The target is a ferritin/DPS domain-containing protein from Streptomycetaceae, possibly just one domain of it. Its site is helical, with a hydrophobic patch of leucine, methionine and valine bordered by polar, often acidic, residues.

Target sequence: MNSPMAAESGCDLMKRLAKDLKLSIAKTQEHADQVASRIAELEAQANPDQSQISALKQALEVLRKKIEDERASLSELEDVISENC

Starting nanobody (VHH): EVQLVESGGGVVQPGGSLRLSCAASGFTDNKGPMYWYRQAAGIERELIASIVSVGIAAYVDSVKGRFTISRDNSENTMYLQMNSLRAEDTGLYYCAKYVGSSLVPGYFGGLLGNVWGQGTLVTVSS

Folding the sequences together gives this model.
């Protein structure tokens, strides 16, 4: 057994939270890219389904807003880390 | 003036549950990270959980799986659900919110740039 009483520091916890948030941003960006690709695929069809395209564009806006909110949260957390770690 | 007020502490048997609340008032935005700390007798305060405004959270290993932090940005309130409580969880529980050192001058009980509550006591005893 390693040093049995090593505890995660507050700085370590905050850095792990920042890493988790970066991963969430990357996953949301990947999802947004997939939705954007699907829209492009549908728009290239000879008779595009405009109702489905509109719904996907709304979903894409939600994902992009989520990315902006996650990035703002990351910036705030990075300020805490920079000031205190 | 900004303020954090903890509530929900009390006496509970081992294995029991408690839910702590941290009400925030006077803040100009609801965006900054928020934290739960605890302090047992004779020990310095320890950070146990943190949550960002979008709801992503992290926990120290000693509470992971037992405690859940959450926040309600519309009510400016953070919560800590504590399950499977142990004697080792006994202590004074504080909430904190980062606002930046330019808004909160000097050092206040730990992390720079934080506003702190007064704490709520949790006693886990048979």
């Amino acid at each position: 057994m390693n040093s049995p009483m090593a505890a995660e520091s507050g700085c370590d916890l905050m850095k792990r939270l920042a890493k988790d948030l970066k991963l969430s941003i990357a996953k949301t960006q990947e999802h947004a890219d997939q939705v954007a690709s699907r829209i492009a695929e549908l728009e290239a069809q000879a008779n595009p389904d405009q109702s489905q395209i509109s719904a996907l564009k709304q979903a894409l806006e939600v994902l992009r807003k989520k990315i902006e909110d996650e990035r703002a949260s990351l910036s705030e957390l990075e300020d805490v880390i920079s000031e205190n770690c | 003036e900004v303020q954090l007020v903890e509530s929900g502490g009390g006496v509970v048997q081992p294995g029991g549950s408690l839910r702590l609340s941290c009400a925030a008032s006077g803040f100009t935005d609801n965006k900054g990270p928020m934290y739960w700390y605890r302090q047992a007798a004779g020990i310095e305060r320890e950070l146990i959980a943190s949550i960002v405004s979008v709801g992503i959270a992290a926990y120290v290993d000693s509470v992971k799986g037992r405690f859940t932090i959450s926040r309600d940005n519309s009510e400016n309130t953070m919560y800590l659900q504590m399950n499977s409580l142990r004697a080792e969880d006994t202590g004074l529980y504080y909430c904190a919110k980062y606002v930046g050192s330019s808004l909160v001058p000097g050092y206040f009980g730990g992390l720079l740039g934080n506003v702190w509550g007064q704490g709520t006591l949790v006693t886990v005893s048979s």

All structures and binding effects here are computed predictions, not laboratory measurements. Numbering runs sequentially along each chain rather than following an antibody scheme. Each step makes substitutions in the baseline, the best binder so far.

Does K31S with I56N improve recognition of the target?

Result: No, predicted recognition is far worse. In the binder, CDR1 Lys31 grazes target Glu76, while CDR2 Ile56 rests against target Leu17 and Leu21. The variant cannot be placed reliably. Polar asparagine probably suits those leucines poorly, but neither substitution is tested alone.

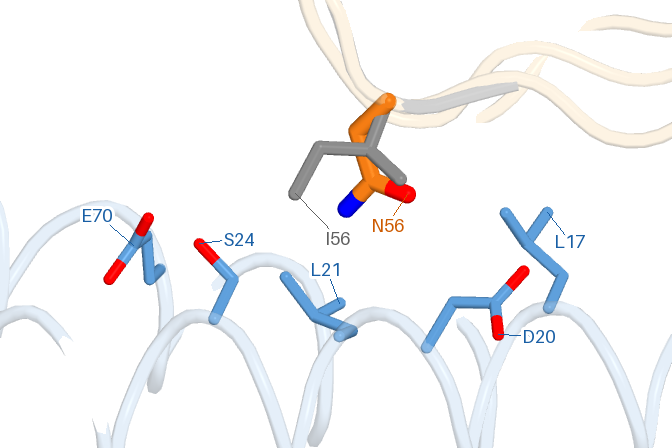
I56N overlaid on the baseline pose near target Leu17 and Leu21, with the old side chain gray, the new orange and target residues blue. Throughout, dashed lines are the polar contacts of just the one model drawn; only those that persist from model to model count as bonds in the text.

Would you regret ordering K31A with S101F?

Result: Probably; modelled binding is much weaker. The binder's CDR3 Ser101 hydrogen-bonds to target Glu83 through both backbone and side chain. Phenylalanine lacks the hydroxyl, and no dependable pose emerges, though losing the binder's Lys31 may also matter.

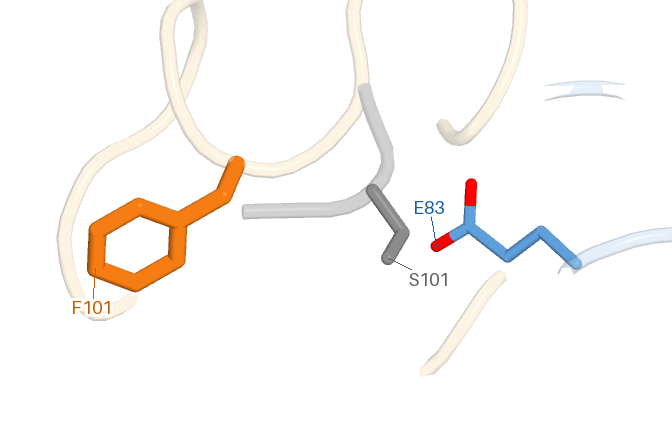
S101F overlaid on the baseline pose beside target Glu83.

Is V99P likely to gain or lose affinity?

Result: It is predicted to lose affinity. The binder's CDR3 Val99 has no lasting target contact and the variant's placement is uncertain, so contacts offer no explanation. Proline may restrict the loop's shape.

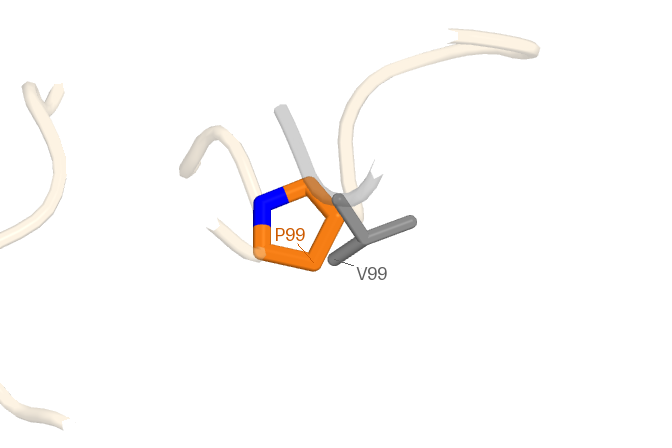
V99P, with no target residue near enough to draw.

True or false: is P33E expected to bind less tightly than the baseline?

Result: True, by a large predicted margin. The binder's CDR1 Pro33 nestles against target Glu76, Leu77 and Val80. The variant has no reliable pose, plausibly because it brings negative charge to a hydrophobic spot beside another acid.

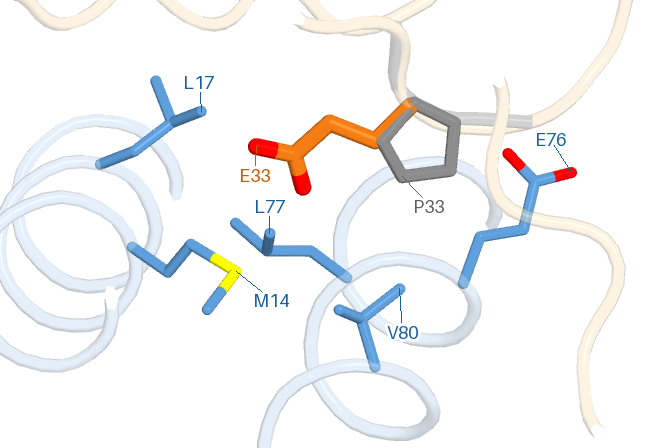
P33E overlaid on the baseline pose near target Glu76, Leu77 and Val80.

How does S101F alone affect the bound state?

Result: The modelled complex is destabilised, and its geometry is uncertain. This suggests that binder position 101 benefits from serine's small size or its hydrogen bond to target Glu83. The starting design remains the baseline.

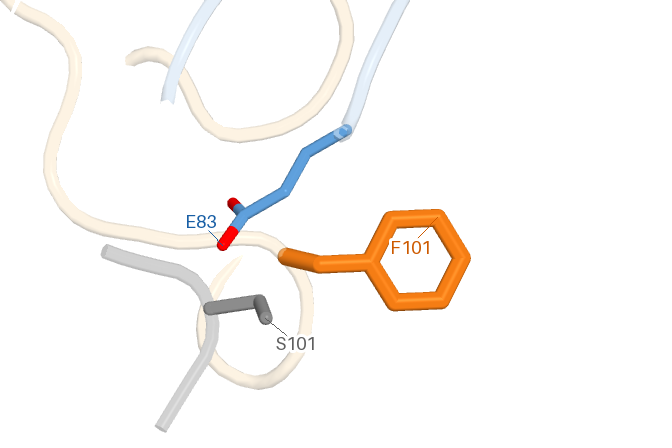
S101F beside target Glu83.

What happens to binding with P33I and L103G?

Result: Predicted binding improves greatly, and both substitutions enter the baseline. Binder Ile33 keeps proline's contacts with target Glu76, Leu77 and Val80, and binder Tyr98 now also leans on that glutamate. CDR3 position 103 has no steady contact before or after. Isoleucine may fill the hydrophobic spot better, or glycine may relax the loop; their contributions cannot be separated.

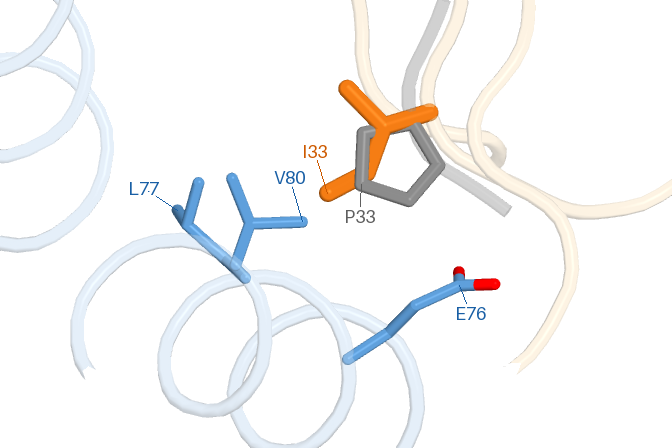
P33I against target Glu76, Leu77 and Val80.

Does V54Y improve recognition?

Result: No; computed recognition is about the same, so the baseline stands. The binder's CDR2 Val54 touches target Asp69 and Glu70, whereas tyrosine lies against Lys66 and Asp69 and hydrogen-bonds to the latter. The pose shifts, adding some contacts but losing others, including binder Ser53's hydrogen bond to target Ser73. These changes may cancel.

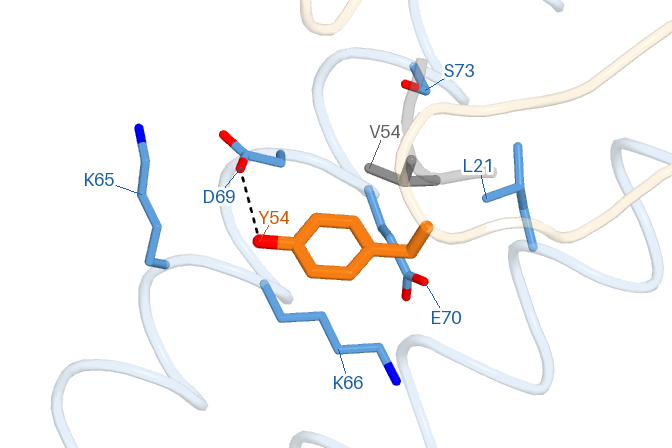
V54Y near target Lys66, Asp69 and Glu70.

Would you regret ordering A58G with L112S?

Result: Not really; predicted binding is roughly unchanged, and neither is kept. In CDR2, glycine retains little of alanine's contact with target Leu13 and Leu17. In CDR3, serine replaces leucine's packing against target Asn84 with hydrogen bonds to Glu83 and Asn84. Binder Val52 also gains contact with target Leu77.

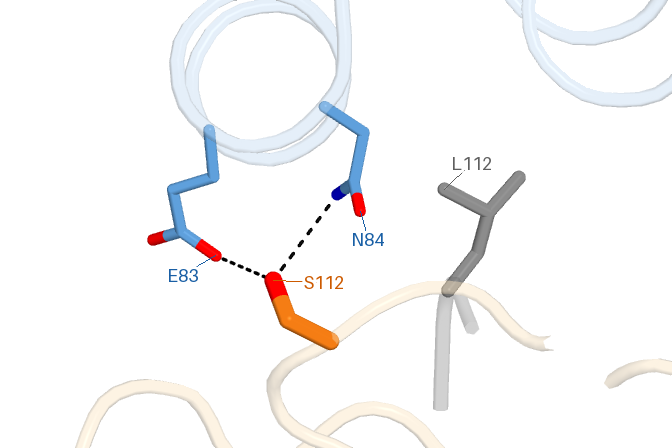
L112S near target Glu83 and Asn84, with the baseline overlaid on the new pose.

Is Y98L likely to gain or lose affinity?

Result: A large loss is predicted. The binder's CDR3 Tyr98 lies across target Glu76 and Val80 and hydrogen-bonds to Glu83. Leucine merely brushes Val80, suggesting that this position needs both reach and a polar tip.

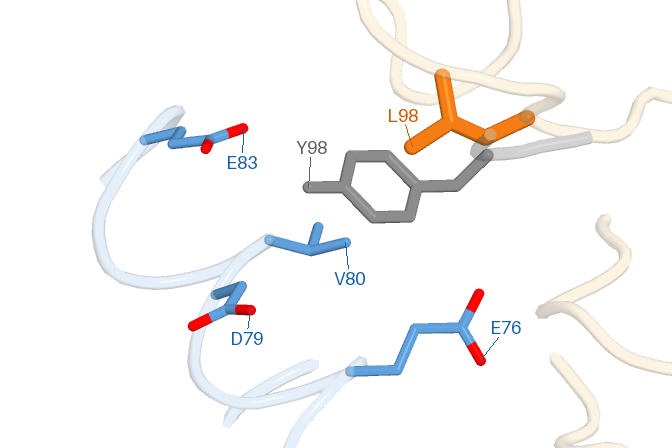
Y98L near target Glu76, Val80 and Glu83.

True or false: is Y98K expected to bind less tightly than the baseline?

Result: True, modelled binding is weaker. Lysine preserves contact with target Glu76 and Val80 but not the hydrogen bond to Glu83. The pose shifts, and binder Leu112 leaves target Asn84. Positive charge alone seems insufficient, even among these acids.

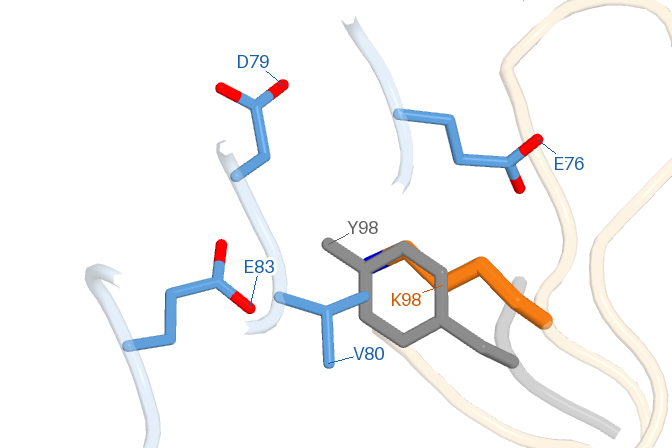
Y98K near target Glu76, Val80 and Glu83.

How do G110D and L111K together affect the bound state?

Result: It is predicted to be destabilised. Both original CDR3 residues skim target Asn84, and neither replacement holds a target contact. Such small losses do not readily explain the decline; the new charges may alter the loop.

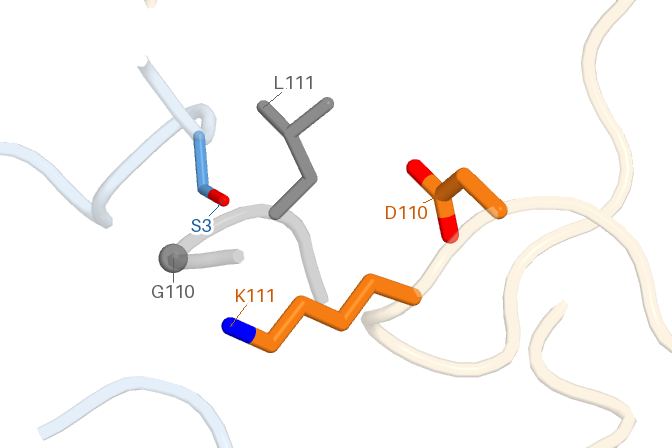
G110D and L111K near target Ser3, with the baseline overlaid on the new pose.

What happens to binding with S50G?

Result: Computed binding weakens. The binder's CDR2 Ser50 lightly touches target Leu13, Met14 and Leu17, while glycine grazes only the leucines. That difference is small, so added backbone flexibility may contribute.

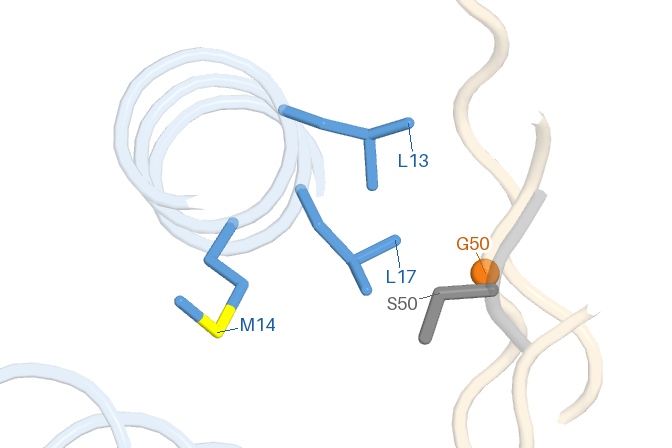
S50G near target Leu13, Met14 and Leu17.

Does Y98R with L111G improve recognition?

Result: No; predicted recognition holds about level, and the baseline stays. Arginine keeps tyrosine's contacts with target Glu76 and Val80 and forms salt bridges to Glu76 and Glu83. Binder positions 111 and 112 lose touch with target Asn84, while binder Phe108 gains target Gly10, Met14 and Val80. Engaging Glu83 may explain why arginine fares better than lysine, though L111G clouds the comparison.

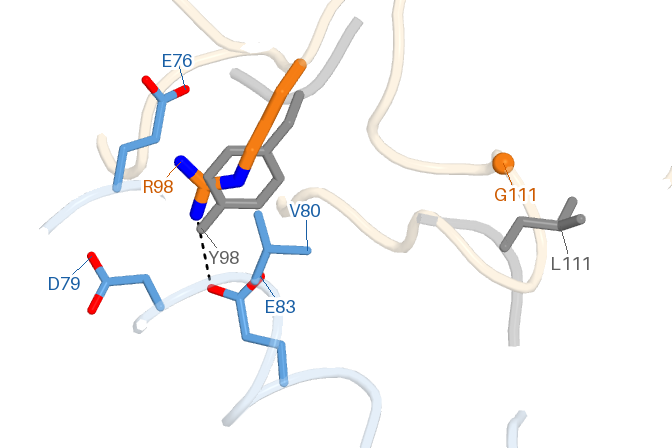
Y98R and L111G with target Glu76, Val80 and Glu83.

Would you regret ordering Y35S with G106R?

Result: Not really; modelled binding is similar, and neither is carried forward. In CDR1, serine keeps only a trace of tyrosine's contact with target Met14. CDR3 position 106 has no persistent contact either way. The ring seems dispensable, at least in this pairing.

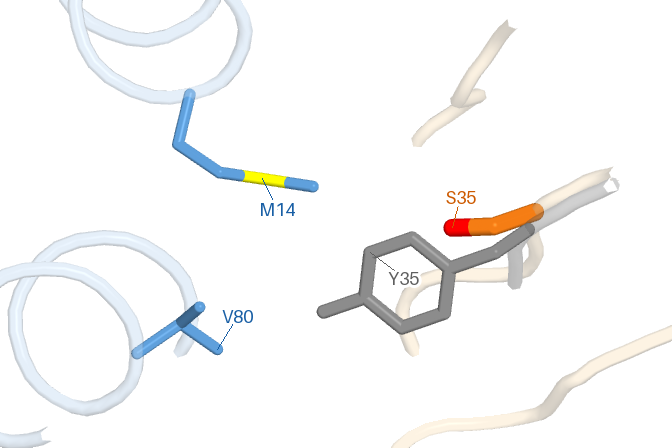
Y35S near target Met14 and Val80.

Is L112S alone likely to gain or lose affinity?

Result: Likely neither; predicted affinity holds, and leucine stays. Serine again trades packing against target Asn84 for hydrogen bonds to Glu83 and Asn84. These may do little more than replace bonds to water.

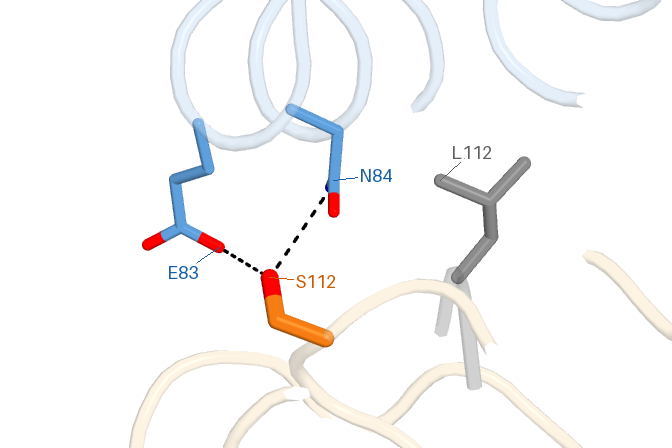
L112S beside target Glu83 and Asn84, with the baseline overlaid on the new pose.

True or false: is V54T expected to bind less tightly than the baseline?

Result: False; it is predicted to bind more tightly and is kept. Valine touches target Asp69 and Glu70, whereas threonine sits against Glu70 and hydrogen-bonds to it. As the pose shifts, binder Lys31, Ile33 and Leu47 gain contact with target Asp69, Ser73 and Met14, respectively. Binder Tyr35 loses target Met14, and binder Ser53 its bond to target Ser73. V54Y shares these changes without benefit, so the advantage plausibly comes from bonding to Glu70 with a valine-sized side chain.

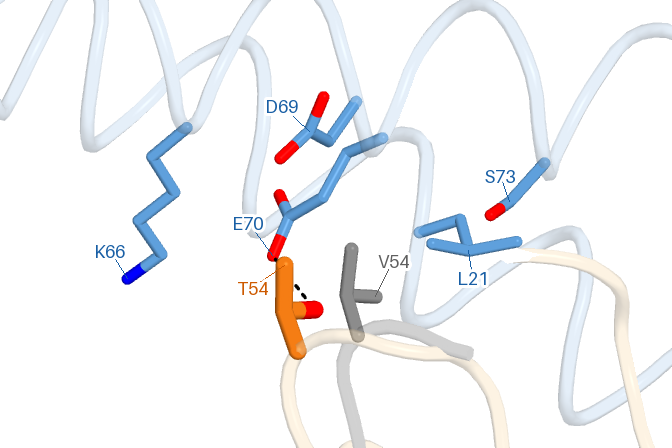
V54T near target Asp69, Glu70 and Ser73.

The best design overall carries P33I, V54T and L103G. It is predicted to bind far better than the start, with a confidently modelled interface.

Final sequence: EVQLVESGGGVVQPGGSLRLSCAASGFTDNKGIMYWYRQAAGIERELIASIVSTGIAAYVDSVKGRFTISRDNSENTMYLQMNSLRAEDTGLYYCAKYVGSSGVPGYFGGLLGNVWGQGTLVTVSS

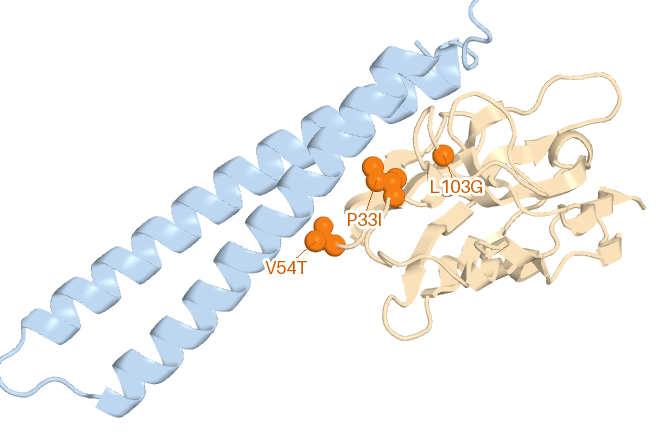
The final complex, with the target pale blue, the binder pale orange and side chains that differ from the start as orange spheres.

The predictions favor a binder that covers the hydrophobic patch with nonpolar side chains. Binder Leu47, Val52, Ile56, Ala58 and Val60 together cover target Leu13, Met14, Leu17 and Leu21, while binder Ile33, introduced alongside Gly103, meets target Leu77.

At the acidic border, they favor well-placed hydrogen-bond donors: a compact threonine at binder position 54 for target Glu70, and serine at 101 and tyrosine at 98 for target Glu83. Arginine may also serve at 98. Extra hydrogen bonds do not always help, as binder Ser112 shows.

In the binder, the predictions argue against glutamate at 33, glycine at 50, leucine or lysine at 98, proline at 99 and phenylalanine at 101. Paired substitutions also suggest, less firmly, avoiding a polar residue at 56, the loss of Lys31, and charges at 110 and 111.